# Changes to a minibinder against a phage tail assembly chaperone

The target was a phage tail assembly chaperone from Wielerella bovis, possibly a single domain of it.

Target sequence: MMSKLKLNPNATFKLVVNIPVIGGEPEPVELECKTRGIKEMQALYDRLPNETALSILSDVAVGWNLAEAFTPQNFALLLDNYPKAAMVIFNAYDAEIYNEREKN

Starting binder: DFEEEDEERFEEVIERVAENAGAFSPSIAEAIEKIVSLFSSEDEEYDVSAARQSFFDSVDDNVDDEADASAADRLLYLGGLLNQLERFRRARRA

The predicted pose of the binder on its target:
């Protein structure tokens, strides 16, 4: 029986992130994210001390399901208007890459 | 289990977390120091997942930093460091 595993996985995957909203319930946002292997994820971590949240996450997200178009300006607005969005997005992304989602 | 190179990186990450604690509000800094203490002592009775949740709750309590763009950058960095610490801890337990 041959495995269905693809040695070269899809370039992107969908990730649902619950963005905290001041004065309301967290809102789910579906991001399209770049697939990273462990070496690429380590390289991303090596950039954290020297780069902005916008710079790091601009290399993670390539699309979203918001009504507004996914553009650098709109992504910057998301991170600026929702101060915890950057951390929440990165944590969700990390958990998906390392397959450590909430004890699933 | 834990390679010597992983232990050196683990200690480096702990040091970097401690160095960044002073850049945050007292509530966040206290949560960071608690987490660092747990990893330094290797106390197995403490739930690291609960400590991480306490950190995120502390971030919610400190919304006054919303106007500070550098706070978002530092929160991302700190969150990333905490993810690495948790991953090292899981590796040590395996």
């Amino acid at each position: 029986m041959m495995s269905k595993l693809k040695l070269n996985p899809n370039a992107t995957f969908k990730l649902v992130v619950n963005i905290p909203v001041i004065g309301g319930e967290p809102e789910p946002v579906e991001l399209e994210c770049k697939t990273r292997g462990i070496k690429e994820m380590q390289a991303l971590y090596d950039r954290l001390p020297n780069e902005t949240a916008l710079s790091i996450l601009s290399d993670v997200a390539v699309g979203w399901n918001l009504a507004e178009a996914f553009t650098p300006q709109n992504f910057a607005l998301l991170l600026d208007n929702y101060p915890k969005a950057a951390m929440v997005i990165f944590n969700a992304y990390d958990a998906e890459i390392y397959n450590e989602r909430e004890k699933n | 289990d834990f390679e010597e190179e992983d232990e050196e990186r683990f200690e480096e990450v702990i040091e970097r977390v401690a160095e960044n604690a002073g850049a945050f509000s007292p509530s966040i800094a206290e949560a960071i120091e608690k987490i660092v203490s747990l990893f330094s002592s290797e106390d197995e009775e403490y739930d690291v997942s609960a400590a991480r949740q306490s950190f995120f709750d502390s971030v919610d309590d400190n919304v006054d930093d919303e106007a500070d763009a550098s706070a978002a950058d530092r929160l991302l960095y700190l969150g990333g460091l905490l993810n690495q610490l948790e991953r090292f801890r899981r590796a040590r337990r395996a």

All structures and binding outcomes described here were predicted by computation, and none was measured.

1. Relative to the parent (the best design so far, here the starting binder), Asp73Lys was predicted to disfavor complex formation. The change reversed a charge in the binder's fourth helix. Neither sequence could be placed reliably on the target, so no contact explained the difference. Asp73 was retained.

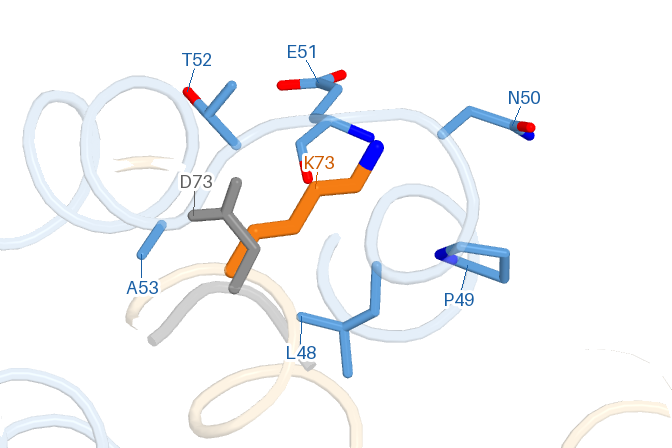
Asp73Lys near target Thr52 and Ala53, with the old side chain in gray, the new one in orange and target residues in blue. These views use one predicted model apiece and draw its polar contacts as dashes; the text follows the consensus of the predictions, so the two can differ.

2. Leu75Met + Tyr77Leu made for an essentially unchanged binder in the prediction. Both changes lay in helix 4, one substituting a more flexible nonpolar chain and the other removing an aromatic ring. The binding geometry remained uncertain, and neither was kept.

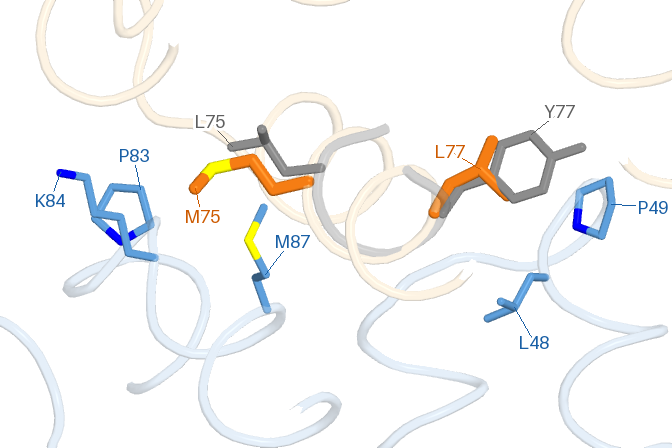
Leu75Met + Tyr77Leu with target Leu48, Pro49, Pro83, Lys84 and Met87.

3. The modeled complex suggested that Leu75Met + Leu76Val + Arg87His tightened binding. A well-defined arrangement now emerged, with helix 4 against the target. Met75 rested on target Met87, and Val76 fitted against target Ala53, Ala86 and Phe90, a nonpolar patch that plausibly suited its compact shape. His87 lay against target Tyr45 and Tyr98 and hydrogen-bonded to target Asp94, using both the flat surface and the polarity of its ring. The individual contributions were not separated, and all three changes entered the new parent.

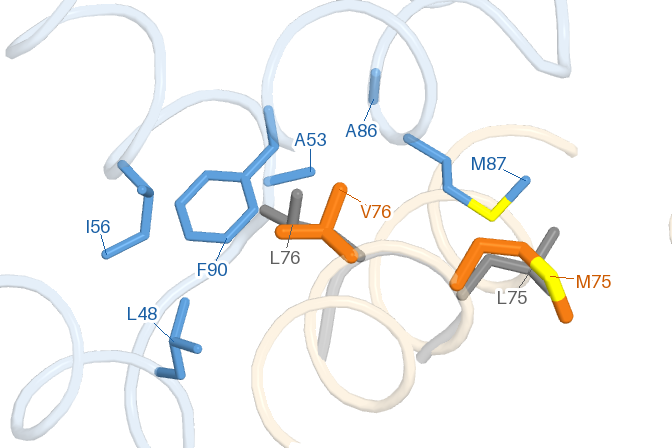
Leu75Met and Leu76Val with target Ala53, Ala86, Met87 and Phe90.

4. Given Phe56Gln + Gly80Phe, the binder was expected to bind far worse. In the parent, Phe56 of helix 3 leaned on target Met87, while Gly80 of helix 4 only grazed target Tyr45, Leu48 and Phe90. The variant had no dependable placement. Glutamine may have spoiled a nonpolar contact, or phenylalanine may have crowded a spot with room for little more than backbone. Both were discarded.

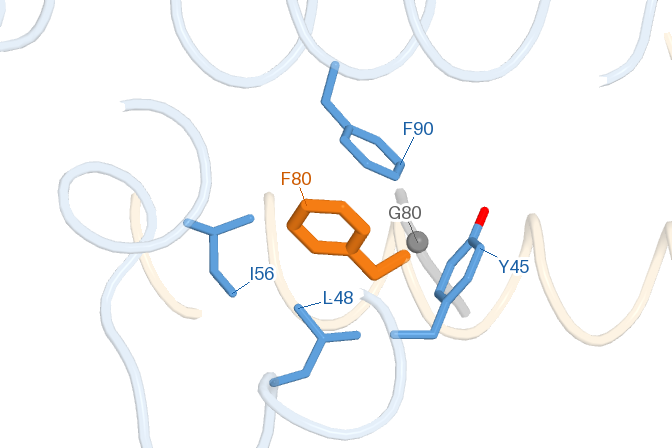
Gly80Phe with target Tyr45, Leu48, Ile56 and Phe90.

5. Arg52Met + Gln84Ile was weaker than the parent in predicted binding. Arg52 of helix 3 had made only marginal contact with target Asn91, and Gln84 of helix 4 had lain against target Tyr45. With both polar side chains made nonpolar, the complex was no longer well defined. Losing the fit of Gln84 was a possible cause, though it was not tested alone. The parent stood.

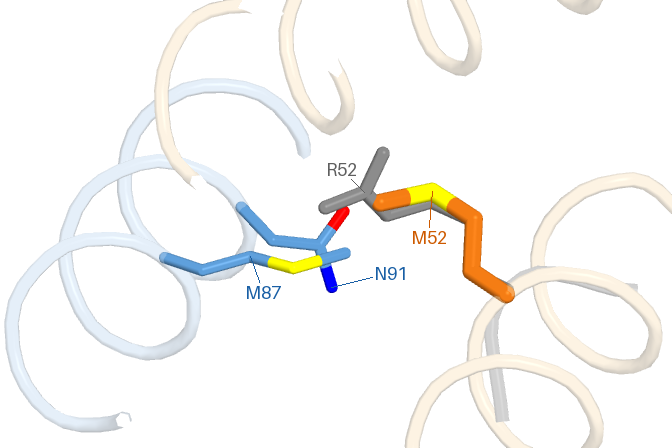
Arg52Met with target Met87 and Asn91.

6. Asp73Lys, now made in a parent with a defined interface, registered a large fall in predicted affinity. Asp73 had touched target Thr52 and hydrogen-bonded to the backbone of target Ala53, whereas the lysine variant could not be positioned with confidence. A short carboxylate is well suited to accepting a hydrogen bond from a backbone NH, which lysine's side chain cannot do. That difference probably accounted for the loss, and Asp73 stayed.

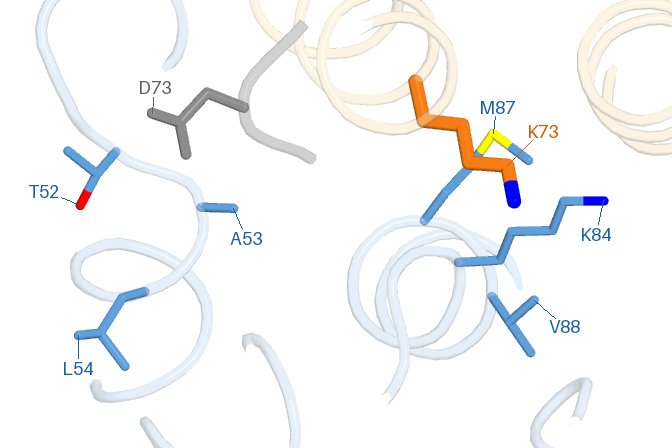
Asp73Lys near target Thr52, Ala53 and Leu54, with the variant laid onto the parent's pose.

7. Relative to the parent, Asn83Glu seemed in the model to strongly disfavor complex formation. Asn83 of helix 4 had sat against target Tyr45 and Asp94 and formed a hydrogen bond with the latter. With glutamate, no reliable complex was found. The likely reason was the loss of an amide that could donate to the target's carboxylate, compounded by bringing two negative charges together. The change was rejected.

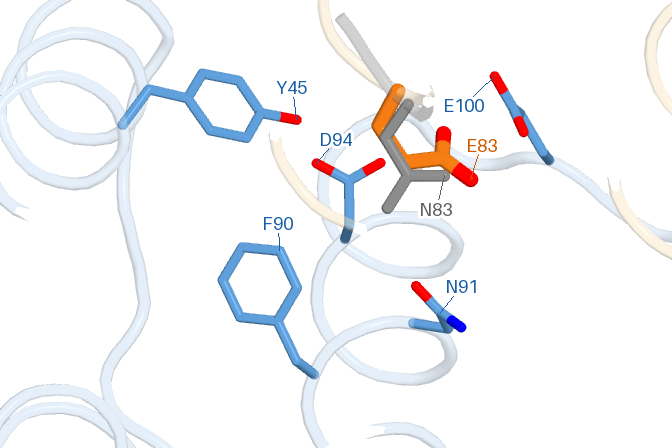
Asn83Glu with target Tyr45, Asn91 and Asp94.

8. Against the target, Phe55Leu + Asp68Glu made for about the same predicted binding. Position 55 in helix 3 had no persistent contact with the target as either residue. Asp68, in a loop, had none either, but the longer Glu68 came close to the like charge of target Asp80. Elsewhere, His87 lost its contact with target Tyr45. These shifts apparently had little net effect, and the parent was kept.

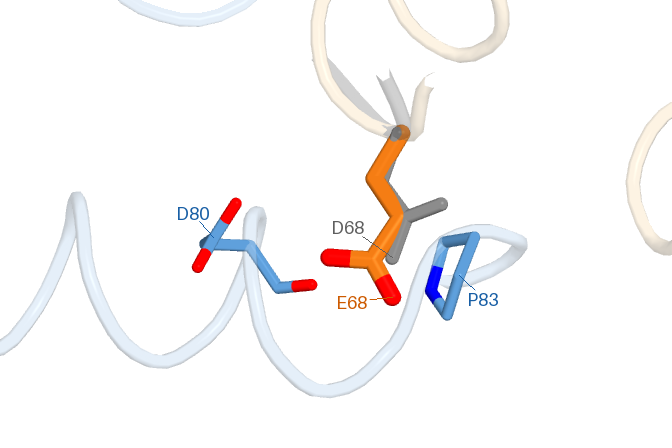
Asp68Glu with target Asp80 and Pro83.

9. The model suggested that Arg52Ser + Phe56Leu + Val63Phe, all in helix 3, loosened binding. In the parent, Arg52 had brushed target Asn91, Phe56 had rested on target Met87, and Val63 had made no lasting contact. The variant's position on the target was uncertain. Leucine may have replaced the ring of Phe56 poorly, since aromatic rings pair well with methionine, but the other changes could also have been responsible. None was adopted.

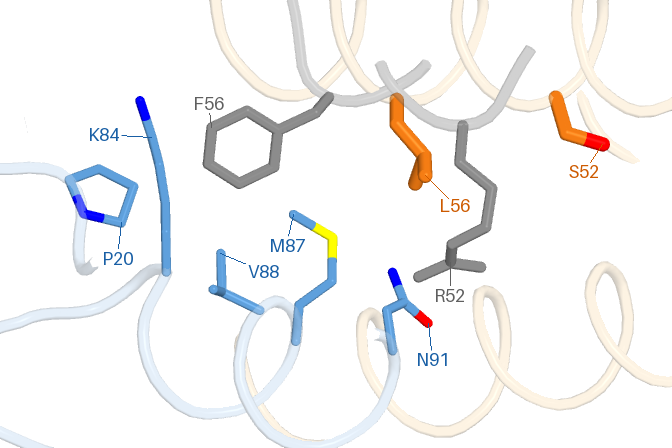
Arg52Ser and Phe56Leu with target Met87, Val88 and Asn91.

10. With Phe56Trp + Asn83Phe, the binder was predicted to bind much less well. Neither the contact of position 56 with target Met87 nor those of position 83 with target Tyr45 and Asp94 could be recovered in a credible complex. Phenylalanine, like the glutamate in variant 7, could not donate a hydrogen bond to Asp94, which offered a common explanation for both results. The extra bulk of tryptophan may have added to the cost. Both were dropped.

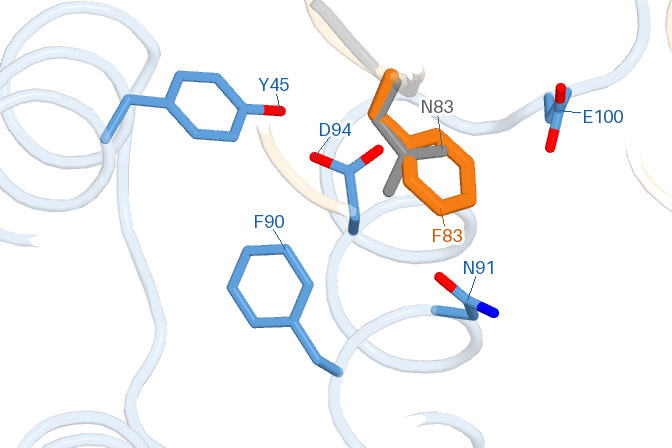
Asn83Phe with target Tyr45, Phe90, Asn91 and Asp94.

11. Set against the parent, Asp73Leu was far weaker in predicted affinity. The arrangement that had held Asp73 against target Thr52 and the Ala53 backbone gave way to an ill-defined one. Leucine resembles aspartate in shape and lacks lysine's positive charge, yet it fared badly too. The feature missing from both replacements, a hydrogen-bond acceptor, therefore seemed to be what mattered. Asp73 was again retained.

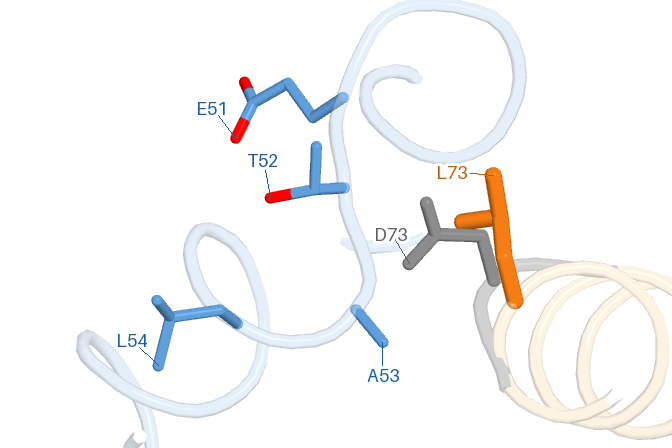
Asp73Leu with target Glu51, Thr52, Ala53 and Leu54.

12. Val63Leu + Gly79Ala registered a rise in predicted affinity. Neither original residue had engaged the target consistently. Now Leu63 reached from helix 3 to target Lys84, and the methyl group of Ala79 in helix 4 met target Phe90, although Asn83 and His87 both lost their packing against target Tyr45. The modest enlargements probably filled gaps, and alanine may also have steadied the helix. The pair was carried forward.

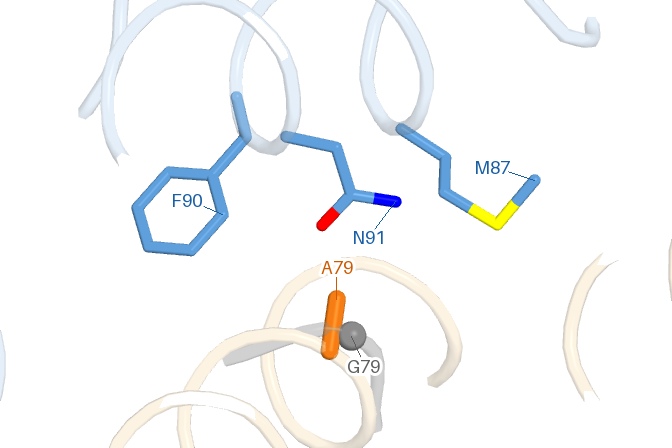
Gly79Ala with target Met87, Phe90 and Asn91.

13. Compared with the parent, Gln53Glu + Asp60Leu was predicted to favor complex formation. Both sites lay in helix 3. Position 53 lost a glancing contact with target Asn104. Leu60 gave up the salt bridge that Asp60 had made with target Lys84, but preserved the packing and backbone hydrogen bond to that residue and also reached target Met87 and Val88. Nearby, Phe56 gained contact with target Asn91, and Val59 with target Met87. Broader nonpolar contact seemed to outweigh the ion pair, although the leucine was not tested alone. Both changes were kept.

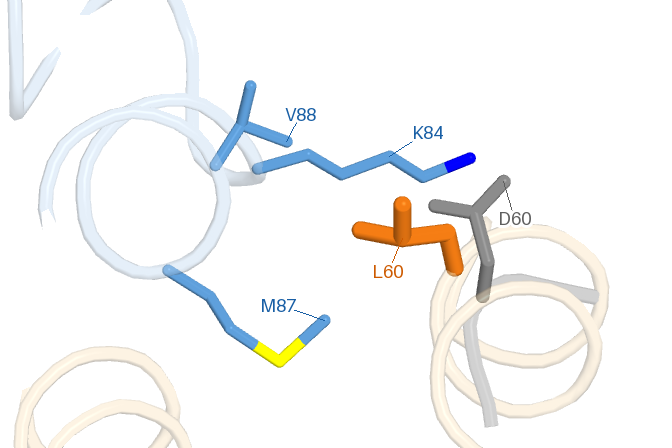
Asp60Leu with target Lys84, Met87 and Val88.

14. Asn20Leu + Arg90Lys made for a better binder in the prediction. Position 20 in helix 1 had no regular contact with the target before or after, and Lys90 in helix 4 formed a salt bridge with target Glu100, as the arginine had. Val59 lost its contact with target Met87, and Leu60 with target Val88. The contacts did not explain the gain. This variant became the parent.

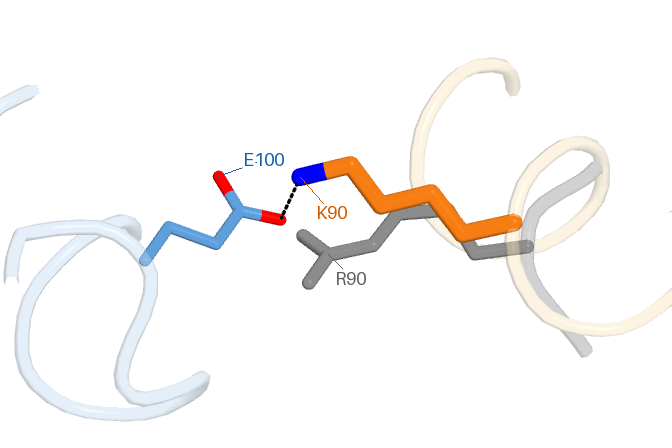
Arg90Lys with target Glu100.

15. The modeled complex suggested that Gln84Tyr + Glu86Arg, both in helix 4, greatly loosened binding. Gln84 had lain snugly against target Tyr45, which Tyr84 scarcely reached. Arg86 formed salt bridges with target Asp94 and Glu100, where Glu86 had made no stable contact. Val59, Leu60 and Asn83 also regained contacts with target Met87, Val88 and Tyr45, respectively. The added contacts thus gave little warning of the outcome. Replacing Gln84 may have been costly, as in variant 5, or Arg86 may have competed with binder residues already using those carboxylates. Neither change was kept.

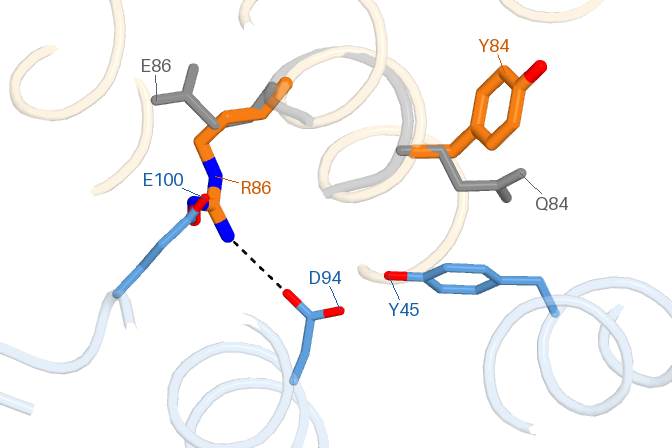
Gln84Tyr + Glu86Arg with target Tyr45, Asp94 and Glu100.

16. Given Met75Leu, the binder was expected to bind better. This restored the starting residue in helix 4, and leucine rested on target Met87 just as methionine had. The shared contact did not explain the difference, though a less flexible side chain may have cost less to fix in place. The result suggested that the gain in variant 3 had come from Leu76Val, Arg87His or both. Leu75 was kept.

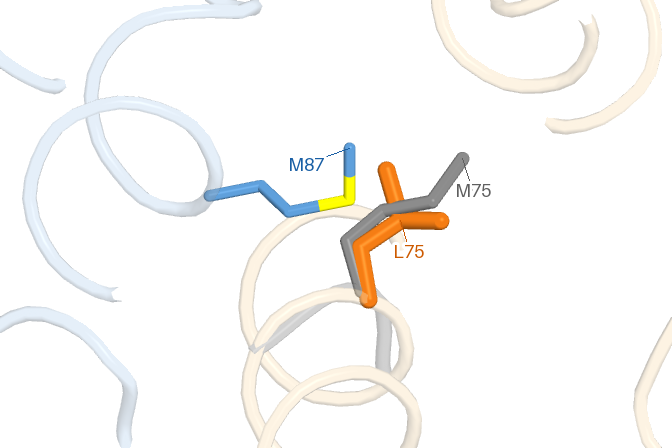
Met75Leu with target Met87.

Variant 16 was the best design overall, with a confidently modeled interface and far better predicted binding than the starting binder. It differed from the start by Asn20Leu + Gln53Glu + Asp60Leu + Val63Leu + Leu76Val + Gly79Ala + Arg87His + Arg90Lys.

Final binder: DFEEEDEERFEEVIERVAELAGAFSPSIAEAIEKIVSLFSSEDEEYDVSAARESFFDSVLDNLDDEADASAADRLVYLAGLLNQLEHFRKARRA

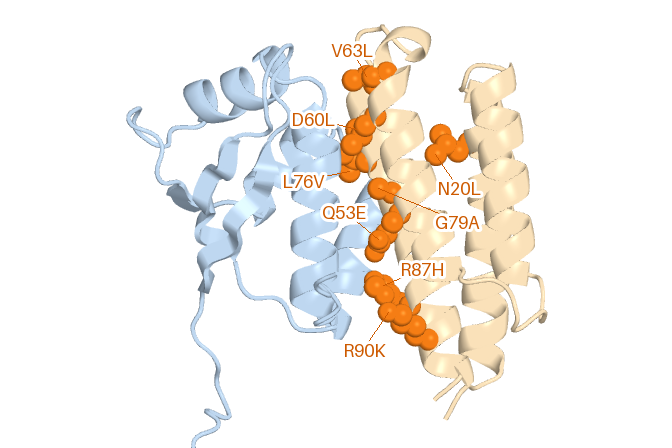
The whole final complex, with the target in pale blue, the binder in pale orange and side chains that differ from the start as orange spheres.

The predictions favored an interface carried by binder helices 3 and 4, with a nonpolar center. Phe56, Leu60 and Leu75 gathered around target Met87, while the smaller Val76 and Ala79 met target Phe90. At the margins, Leu63 ended up against target Pro83, and Tyr77 against target Leu48 and Pro49. Of the favored residues in this group, only Leu75 was tested in isolation.

Around that center, the predictions favored specific polar side chains. The clearest preferences were for a hydrogen-bond acceptor, Asp73, at the backbone of target Ala53, and a neutral donor, Asn83, beside target Asn91 and Asp94. Gln84 lay on target Tyr45, and His87 rested on target Tyr98 while hydrogen-bonding to target Tyr45, Asp94 and Glu100. Lys90 remained against target Glu100, and Arg9 of helix 1 formed a salt bridge with target Asp46.

The predictions argued most directly against lysine or leucine at binder position 73 and glutamate at 83. Evidence from combined changes also discouraged replacing Phe56 or Gln84, or putting a large ring at 80 or 83. Salt bridges alone were a poor guide, since one variant gave one up and improved in predicted binding, while another added them and fell sharply.